The starting design was an 82-residue helical minibinder directed at the large subunit ribosomal protein L7A from Bacillales.

Target sequence: MSYEKVAQANQSIIIGAKQVIKSIKHGDALEVVVAENAERRITDKVLKAANDYDVPITFVESMKKLGEASGIDVGAAAVAINK

Starting binder sequence: SEEEEEMEDDFYMLFFPPENEKEKEISEEVRKEFLNFLKTKDVEDAFEKIKSKVSKSERLSKYFEVFKNDILEVLLEVAERN

Predicted starting complex, target first:
């Protein structure tokens, strides 16, 4: 479900926790998608940034599926859908 | 700074999430290279050593290729602060 939103927004996404946090802080992110099976230390940083900047958060189950939806050959802990 | 300390602890997890014991060992080696880099601030050396360590795993090498520009950006940002 939420993987389809990432796949459909493919041209306007940011991949990776570090870059997602930057996109949130720059005001570019419309929504953040976070994988529940990623390391909590990483996802907590993304969640904090999203909450601090009032960016909606969607959770998905799998890093591997999120990476696939994002068009990369590896898993992704977080993805931002940008304006 | 506090932000640099958090990156020290999590650098390898940002880029190289391990899925098995071999990958955990490689990720620990990458962590050690990053900690050494915090002392030397030698960006090119750290970048090449990280690449060398992850080359032991096809999957971690794929992560490196996906995130190599982001990895370089982190190394440059850290070196500029100190």
């Amino acid at each position: 479900m939420s993987y389809e939103k990432v796949a459909q927004a493919n041209q306007s996404i940011i991949i990776g926790a570090k870059q997602v946090i930057k996109s949130i802080k720059h005001g570019d992110a419309l929504e953040v998608v976070v994988a529940e099976n990623a390391e909590r230390r990483i996802t907590d940083k993304v969640l904090k940034a999203a909450n601090d900047y009032d960016v909606p958060i969607t959770f998905v189950e799998s890093m591997k599926k999120l990476g696939e939806a994002s068009g990369i050959d590896v898993g992704a802990a977080a993805v931002a859908i940008n304006k | 700074s506090e932000e640099e300390e958090e990156m020290e602890d999590d650098f390898y997890m940002l880029f190289f999430p391990p899925e098995n014991e071999k990958e955990k060992e490689i990720s620990e080696e990458v962590r050690k290279e990053f900690l050494n880099f915090l002392k030397t601030k030698d960006v090119e050396d750290a970048f090449e050593k990280i690449k060398s360590k992850v080359s032991k795993s096809e999957r971690l090498s794929k992560y490196f290729e996906v995130f190599k520009n982001d990895i370089l950006e982190v190394l440059l940002e850290v070196a500029e602060r100190n």

All structures were computed rather than measured, so every effect on binding is a prediction.

The binder rested on the target mainly through helix 4. Its Tyr63, Val66 and Phe67 covered a patch formed by target Ile15, Gly16, Val74 and Gly75, while its acidic Asp70, Glu73 and Glu77 faced target Lys18, Gln19 and Lys22. From helix 1, binder Asp9 paired with target Arg41. Each candidate was made from, and compared with, the best design so far, called the template.

## Candidate 1

Glu19→Asn changed a binder loop residue with no lasting target contact. Tyr63→Ala removed a ring that lay against target Val74 and hydrogen-bonded to the Gly75 backbone. Predicted affinity was lower, and the binder could not be placed reliably. Loss of the tyrosine's anchoring is a plausible cause, although the mutations were not separated.

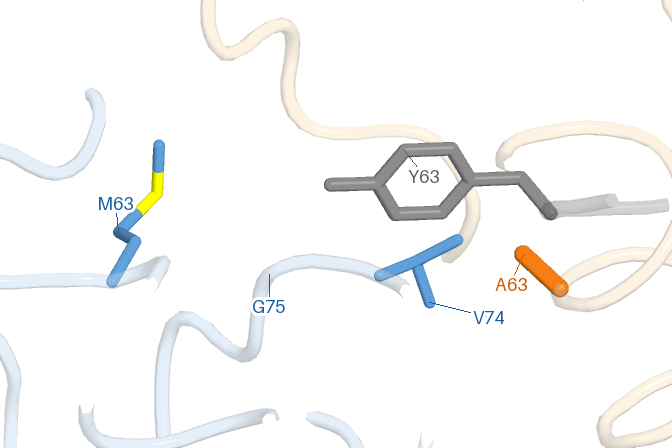
Tyr63→Ala beside target Met63, Val74 and Gly75, with the old side chain gray, the new one orange and target residues blue. Here and below, any dashes link polar atoms that lie close in one sampled model; some don't hold up in repeat predictions, and the text doesn't count them.

## Candidate 2

Phe16→Pro, in a loop, and Lys24→Arg, in helix 2, replaced residues that did not consistently reach the target. The modelled interaction became much stronger, and this candidate became the template. Neither new residue engaged the target, but binder Asp10 gained a salt bridge to target Lys18, and binder Phe67 left target Gly16. Proline may have stiffened the loop and repositioned helix 1, though the contacts do not establish this.

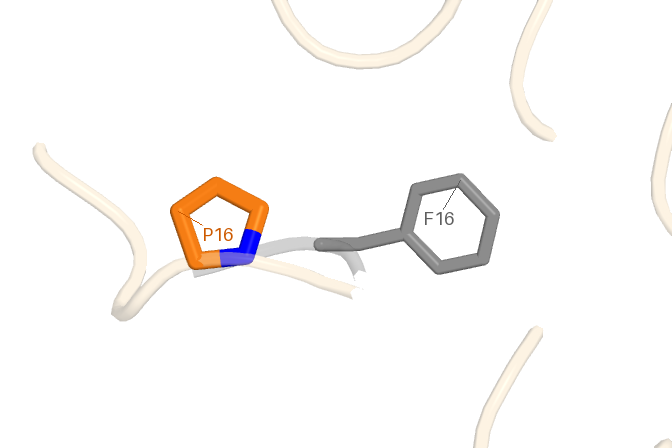
Phe16→Pro, with the old binder overlaid on the new pose and no target residue near enough to draw.

## Candidate 3

Glu8→Asp shortened a helix 1 residue that grazed target Arg41, and Asp70→Thr replaced one resting on target Gln19. A large predicted loss followed. Yet Asp8 formed a salt bridge with Arg41, and Thr70 met target Lys18 and hydrogen-bonded to Gln19. Binder Tyr12 did lose touch with target Glu39, but the contacts explain the result poorly.

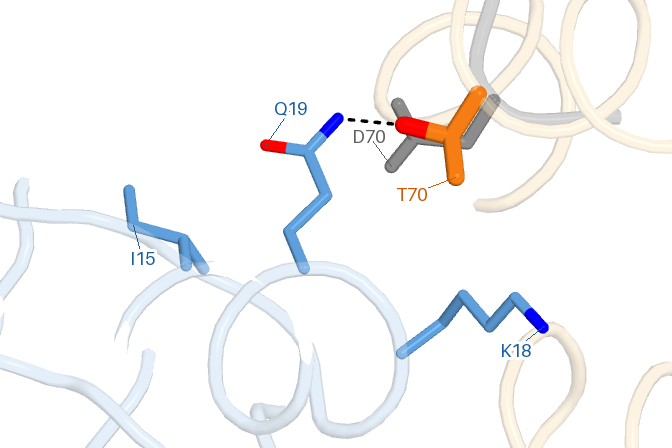
Asp70→Thr with target Ile15, Lys18 and Gln19.

## Candidate 4

Asp10→Tyr replaced the acid paired with target Lys18, while Glu73→Asp shortened the one bonded to target Gln19 and Lys22. The candidate was predicted to bind worse. Tyr10 still leaned on Lys18, whose charge now paired with binder Glu77, but Asp73 only brushed Gln19. Aspartate was probably too short to reach both of the glutamate's partners.

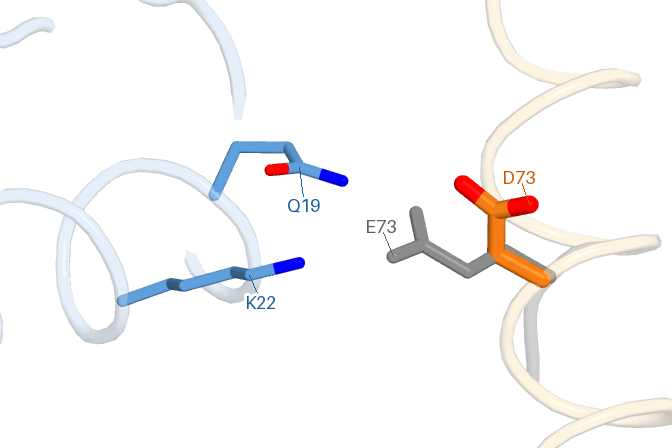
Glu73→Asp with target Gln19 and Lys22.

## Candidate 5

Asp10→Gln neutralized the partner of target Lys18. Met13→Val, also in helix 1, shortened a side chain lying among target Ala17, Lys18, Ile42 and Lys45. Predicted affinity was much lower. Gln10 scarcely reached Lys18, and Val13 lost Lys45, although helix 4 gained contacts. A short, branched valine may fill this site less well than flexible methionine.

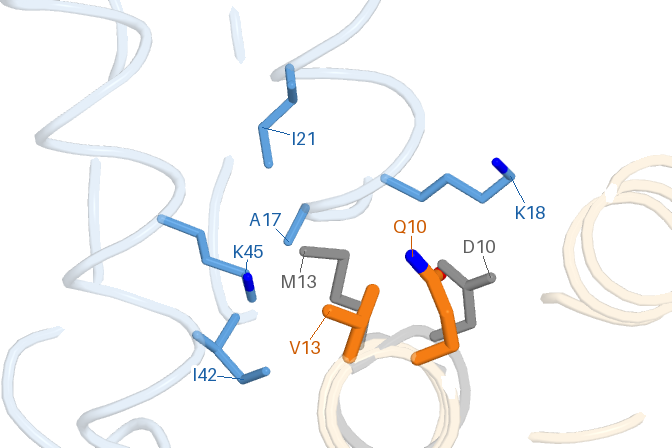
Met13→Val and Asp10→Gln with target Ala17, Lys18, Ile21, Ile42 and Lys45.

## Candidate 6

Asp10→Gln was combined with Glu77→Gln, removing the charges paired with target Lys18 and Lys22, respectively. The modelled interaction weakened. Both glutamines made only glancing contact with Lys18, suggesting that neutral amides were poor substitutes for the two acids beside this basic surface.

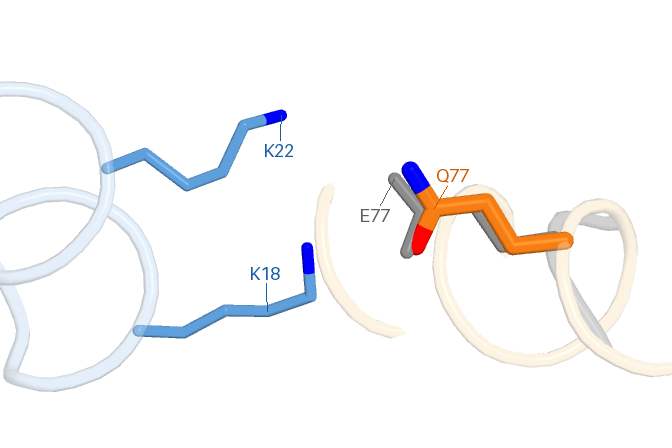
Glu77→Gln with target Lys18 and Lys22.

## Candidate 7

Glu5→Trp enlarged a helix 1 residue at the fringe of target Arg41, and Lys62→His replaced a helix 4 residue salt-bridged to target Asp73. The candidate was predicted to bind far worse. No dependable pose emerged, so the effect of the bulky tryptophan could not be distinguished from that of the histidine.

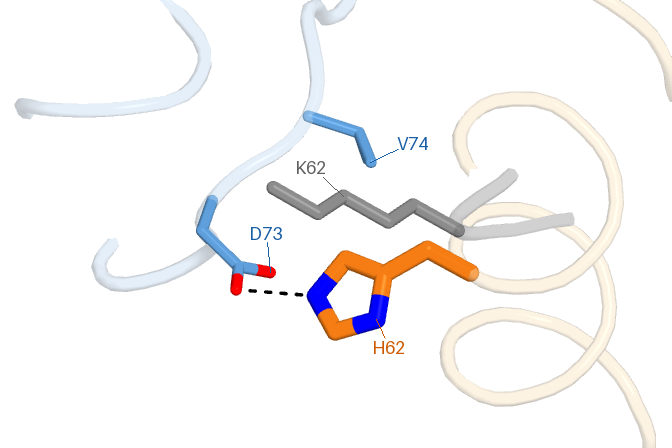
Lys62→His with target Asp73 and Val74.

## Candidate 8

Asp10→His altered the partner of target Lys18, and Tyr63→Thr removed the ring covering target Val74 and Gly75. The predicted loss was large. His10 and Thr63 only skimmed Lys18 and Val74, respectively, and the hydrogen bond to Gly75 disappeared. As with alanine, a small residue at binder position 63 probably could not span the distance to the target backbone.

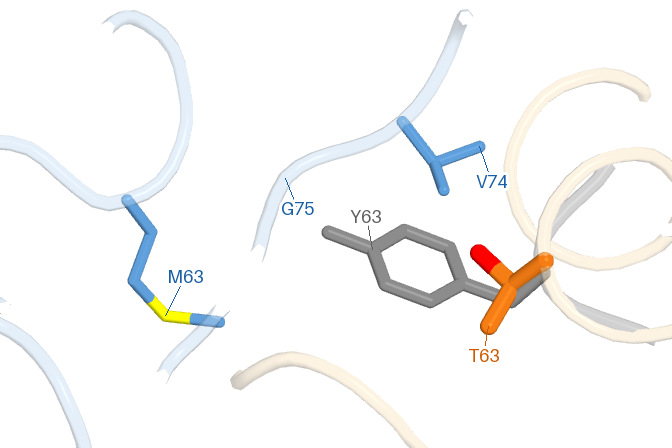
Tyr63→Thr with target Met63, Val74 and Gly75.

## Candidate 9

Met7→Ile changed a helix 1 residue with no regular target contact, and Val74→Ser changed a helix 4 residue lying against target Lys18. Predicted affinity was higher, and both mutations entered the template. Ile7 stayed off the interface, and Ser74 hardly met Lys18. Binder Glu77 gained a salt bridge to that lysine and binder Phe67 reached target Val74, while binder Asp70 drew back from target Gln19. The smaller serine may have let helix 4 settle differently.

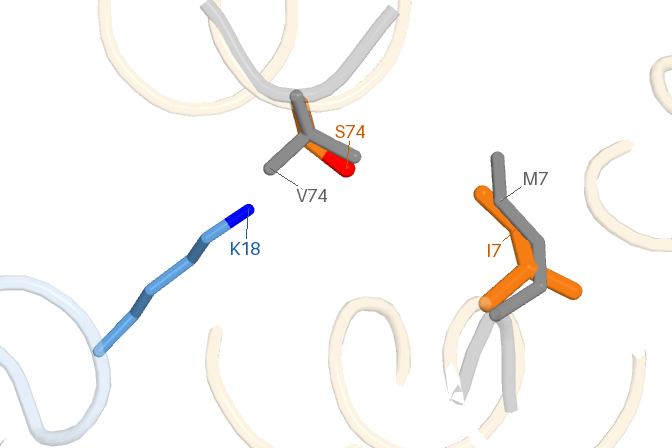
Val74→Ser and Met7→Ile with target Lys18.

## Candidate 10

Phe67→Asp put a charge in place of the ring contacting target Ile15 and Val74. Asp70→Glu lengthened a residue just reaching target Ile15 and Gln19. The modelled interaction became much weaker. Asp67 held no stable contact, and Glu70 hydrogen-bonded to Gln19 while binder Glu73 lost its own bond there. A carboxylate was probably ill suited to the nonpolar patch.

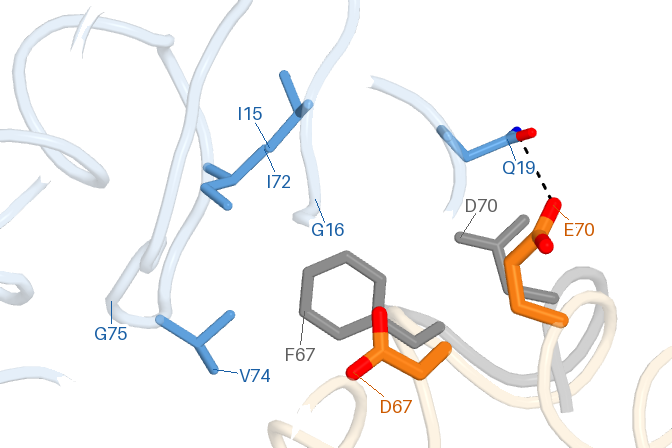
Phe67→Asp and Asp70→Glu with target Ile15, Gly16, Gln19, Ile72, Val74 and Gly75.

## Candidate 11

Tyr12→Leu replaced a helix 1 ring set against target Glu39, Arg41 and Ile42. Lys62→Ala trimmed a residue that by now only grazed target Asp73 and Val74. The pair gave a predicted gain and was carried forward. Leu12 kept the tyrosine's partners, Ala62 remained marginal, and binder Pro17 lost contact with Glu39. Leucine apparently sufficed for packing, but the contacts do not explain the improvement.

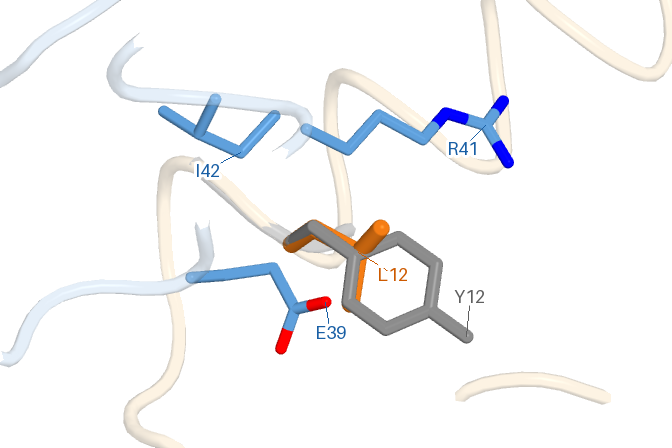
Tyr12→Leu with target Glu39, Arg41 and Ile42.

## Candidate 12

Lys22→Glu reversed a charge in binder helix 2, off the interface, and Phe67→Tyr added a hydroxyl to the ring on target Ile15 and Val74. Predicted affinity fell sharply. Tyr67 nevertheless kept both contacts, added target Gly16 and hydrogen-bonded to the target Gly75 backbone. Burying the hydroxyl may have cost more than the bond returned.

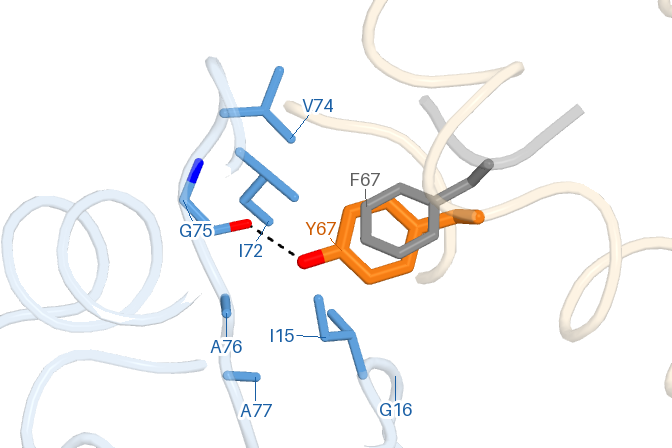
Phe67→Tyr with target Ile15, Gly16, Ile72, Val74, Gly75, Ala76 and Ala77.

## Candidate 13

Glu3→Leu changed a helix 1 residue without a target partner, and Ser74→Ala changed one lightly touching target Lys18. Predicted affinity was essentially unchanged, and the template was kept. Leu3 found no partner and Ala74 remained peripheral, suggesting that the serine hydroxyl mattered little.

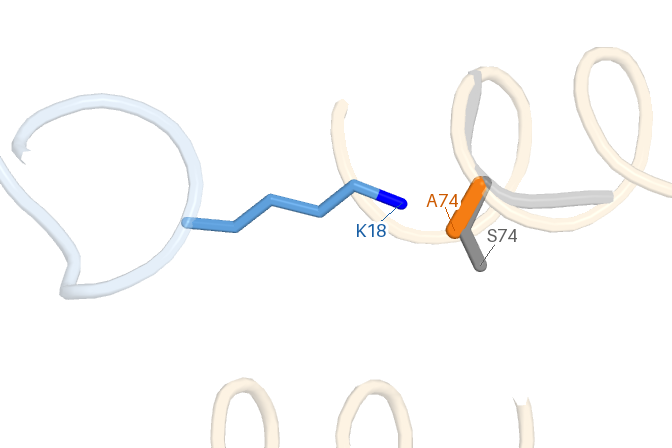
Ser74→Ala with target Lys18.

## Candidate 14

Tyr63→Leu replaced the ring that covered target Val74 and bonded to Gly75, while Ser74→Tyr enlarged the small residue beside target Lys18. The candidate was predicted to bind much worse, and its position on the target was uncertain. Leucine cannot supply the side-chain hydrogen bond, and the new tyrosine may have crowded Lys18. Either could have contributed.

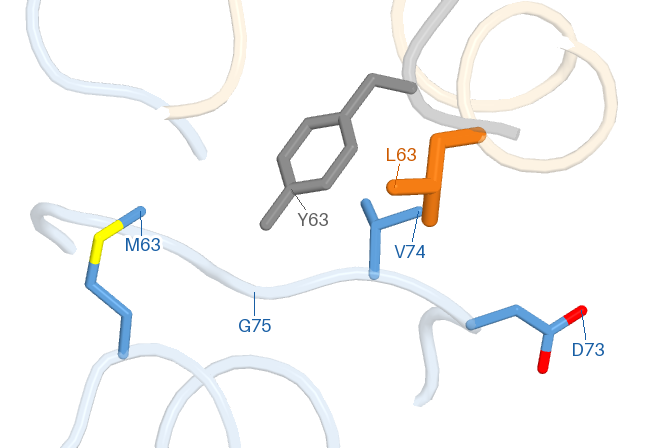
Tyr63→Leu, with the variant overlaid on the template's pose, beside target Met63, Asp73, Val74 and Gly75.

## Candidate 15

Phe67→Tyr, at the contact with target Ile15 and Val74, was now paired with Asn82→Gln at the binder's unengaged C terminus. The result was a large predicted loss. Gln82 stayed free, and Tyr67 again reached target Gly16 and bonded to the Gly75 backbone. Similar outcomes with different companion mutations point to the tyrosine as the likely cause.

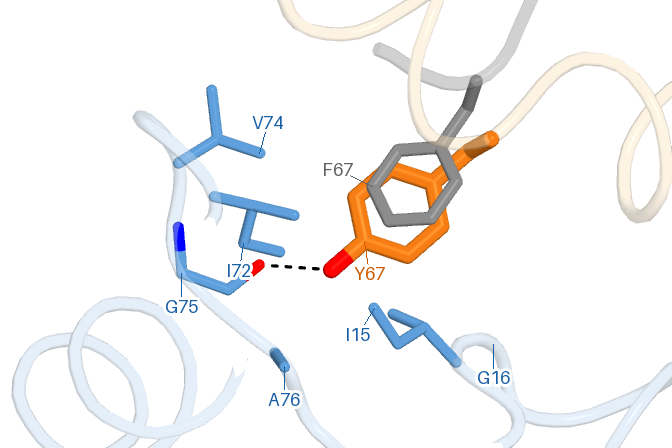
Phe67→Tyr with target Ile15, Gly16, Ile72, Val74, Gly75 and Ala76.

## Candidate 16

Asp10→Tyr replaced an acid paired with target Lys18, and Leu12→Tyr restored the original ring against target Glu39, Arg41 and Ile42. The modelled interaction was about as strong as before, so the template stood. Both tyrosines preserved the packing, and binder Pro17 regained Glu39. Binder Glu73 formed a salt bridge with Lys18, perhaps offsetting the one lost from Asp10.

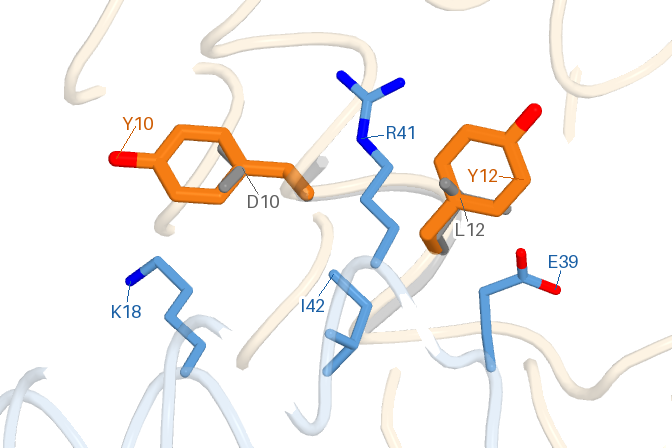
Leu12→Tyr and Asp10→Tyr with target Lys18, Glu39, Arg41 and Ile42.

## The resulting design

Candidate 11 was the best design overall, carrying Met7→Ile, Tyr12→Leu, Phe16→Pro, Lys24→Arg, Lys62→Ala and Val74→Ser. It was predicted to bind far better than the starting design, with a confidently modelled interface.

Final binder sequence: SEEEEEIEDDFLMLFPPPENEKEREISEEVRKEFLNFLKTKDVEDAFEKIKSKVSKSERLSAYFEVFKNDILESLLEVAERN

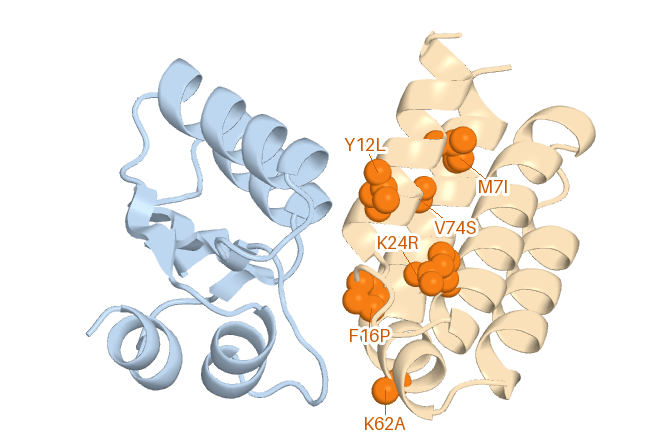
The final complex, with the target pale blue, the binder pale orange and side chains that differ from the start shown as orange spheres.

## What the target wants

Because mutations came in pairs, preferences at single positions remain inferences. The predictions favored a largely nonpolar helix 4 patch over target Ile15, Ile72, Val74 and Gly75, made of binder Tyr63 with its backbone hydrogen bond, Val66 and Phe67. On helix 1, they favored Met13 against target Ala17, Lys18 and Ile42, and accepted leucine or tyrosine at position 12.

Around this core, they favored acids facing the target's basic residues: binder Asp9 toward Arg41 and Lys45, Glu73 toward Lys22 and nearby Gln19, and Glu77 toward Lys18 and Lys22. Binder Asp10 also paired with Lys18 but appeared replaceable in one setting. A small residue suited binder position 74, and Pro16 with Arg24 was favored despite making no direct contact.

The predictions argued against shrinking binder Tyr63 or Met13, placing a hydroxyl or charge at position 67, and shortening Glu73 or neutralizing Glu77. An added hydrogen bond was a poor guide on its own, since several candidates gained one and still had much lower predicted affinity.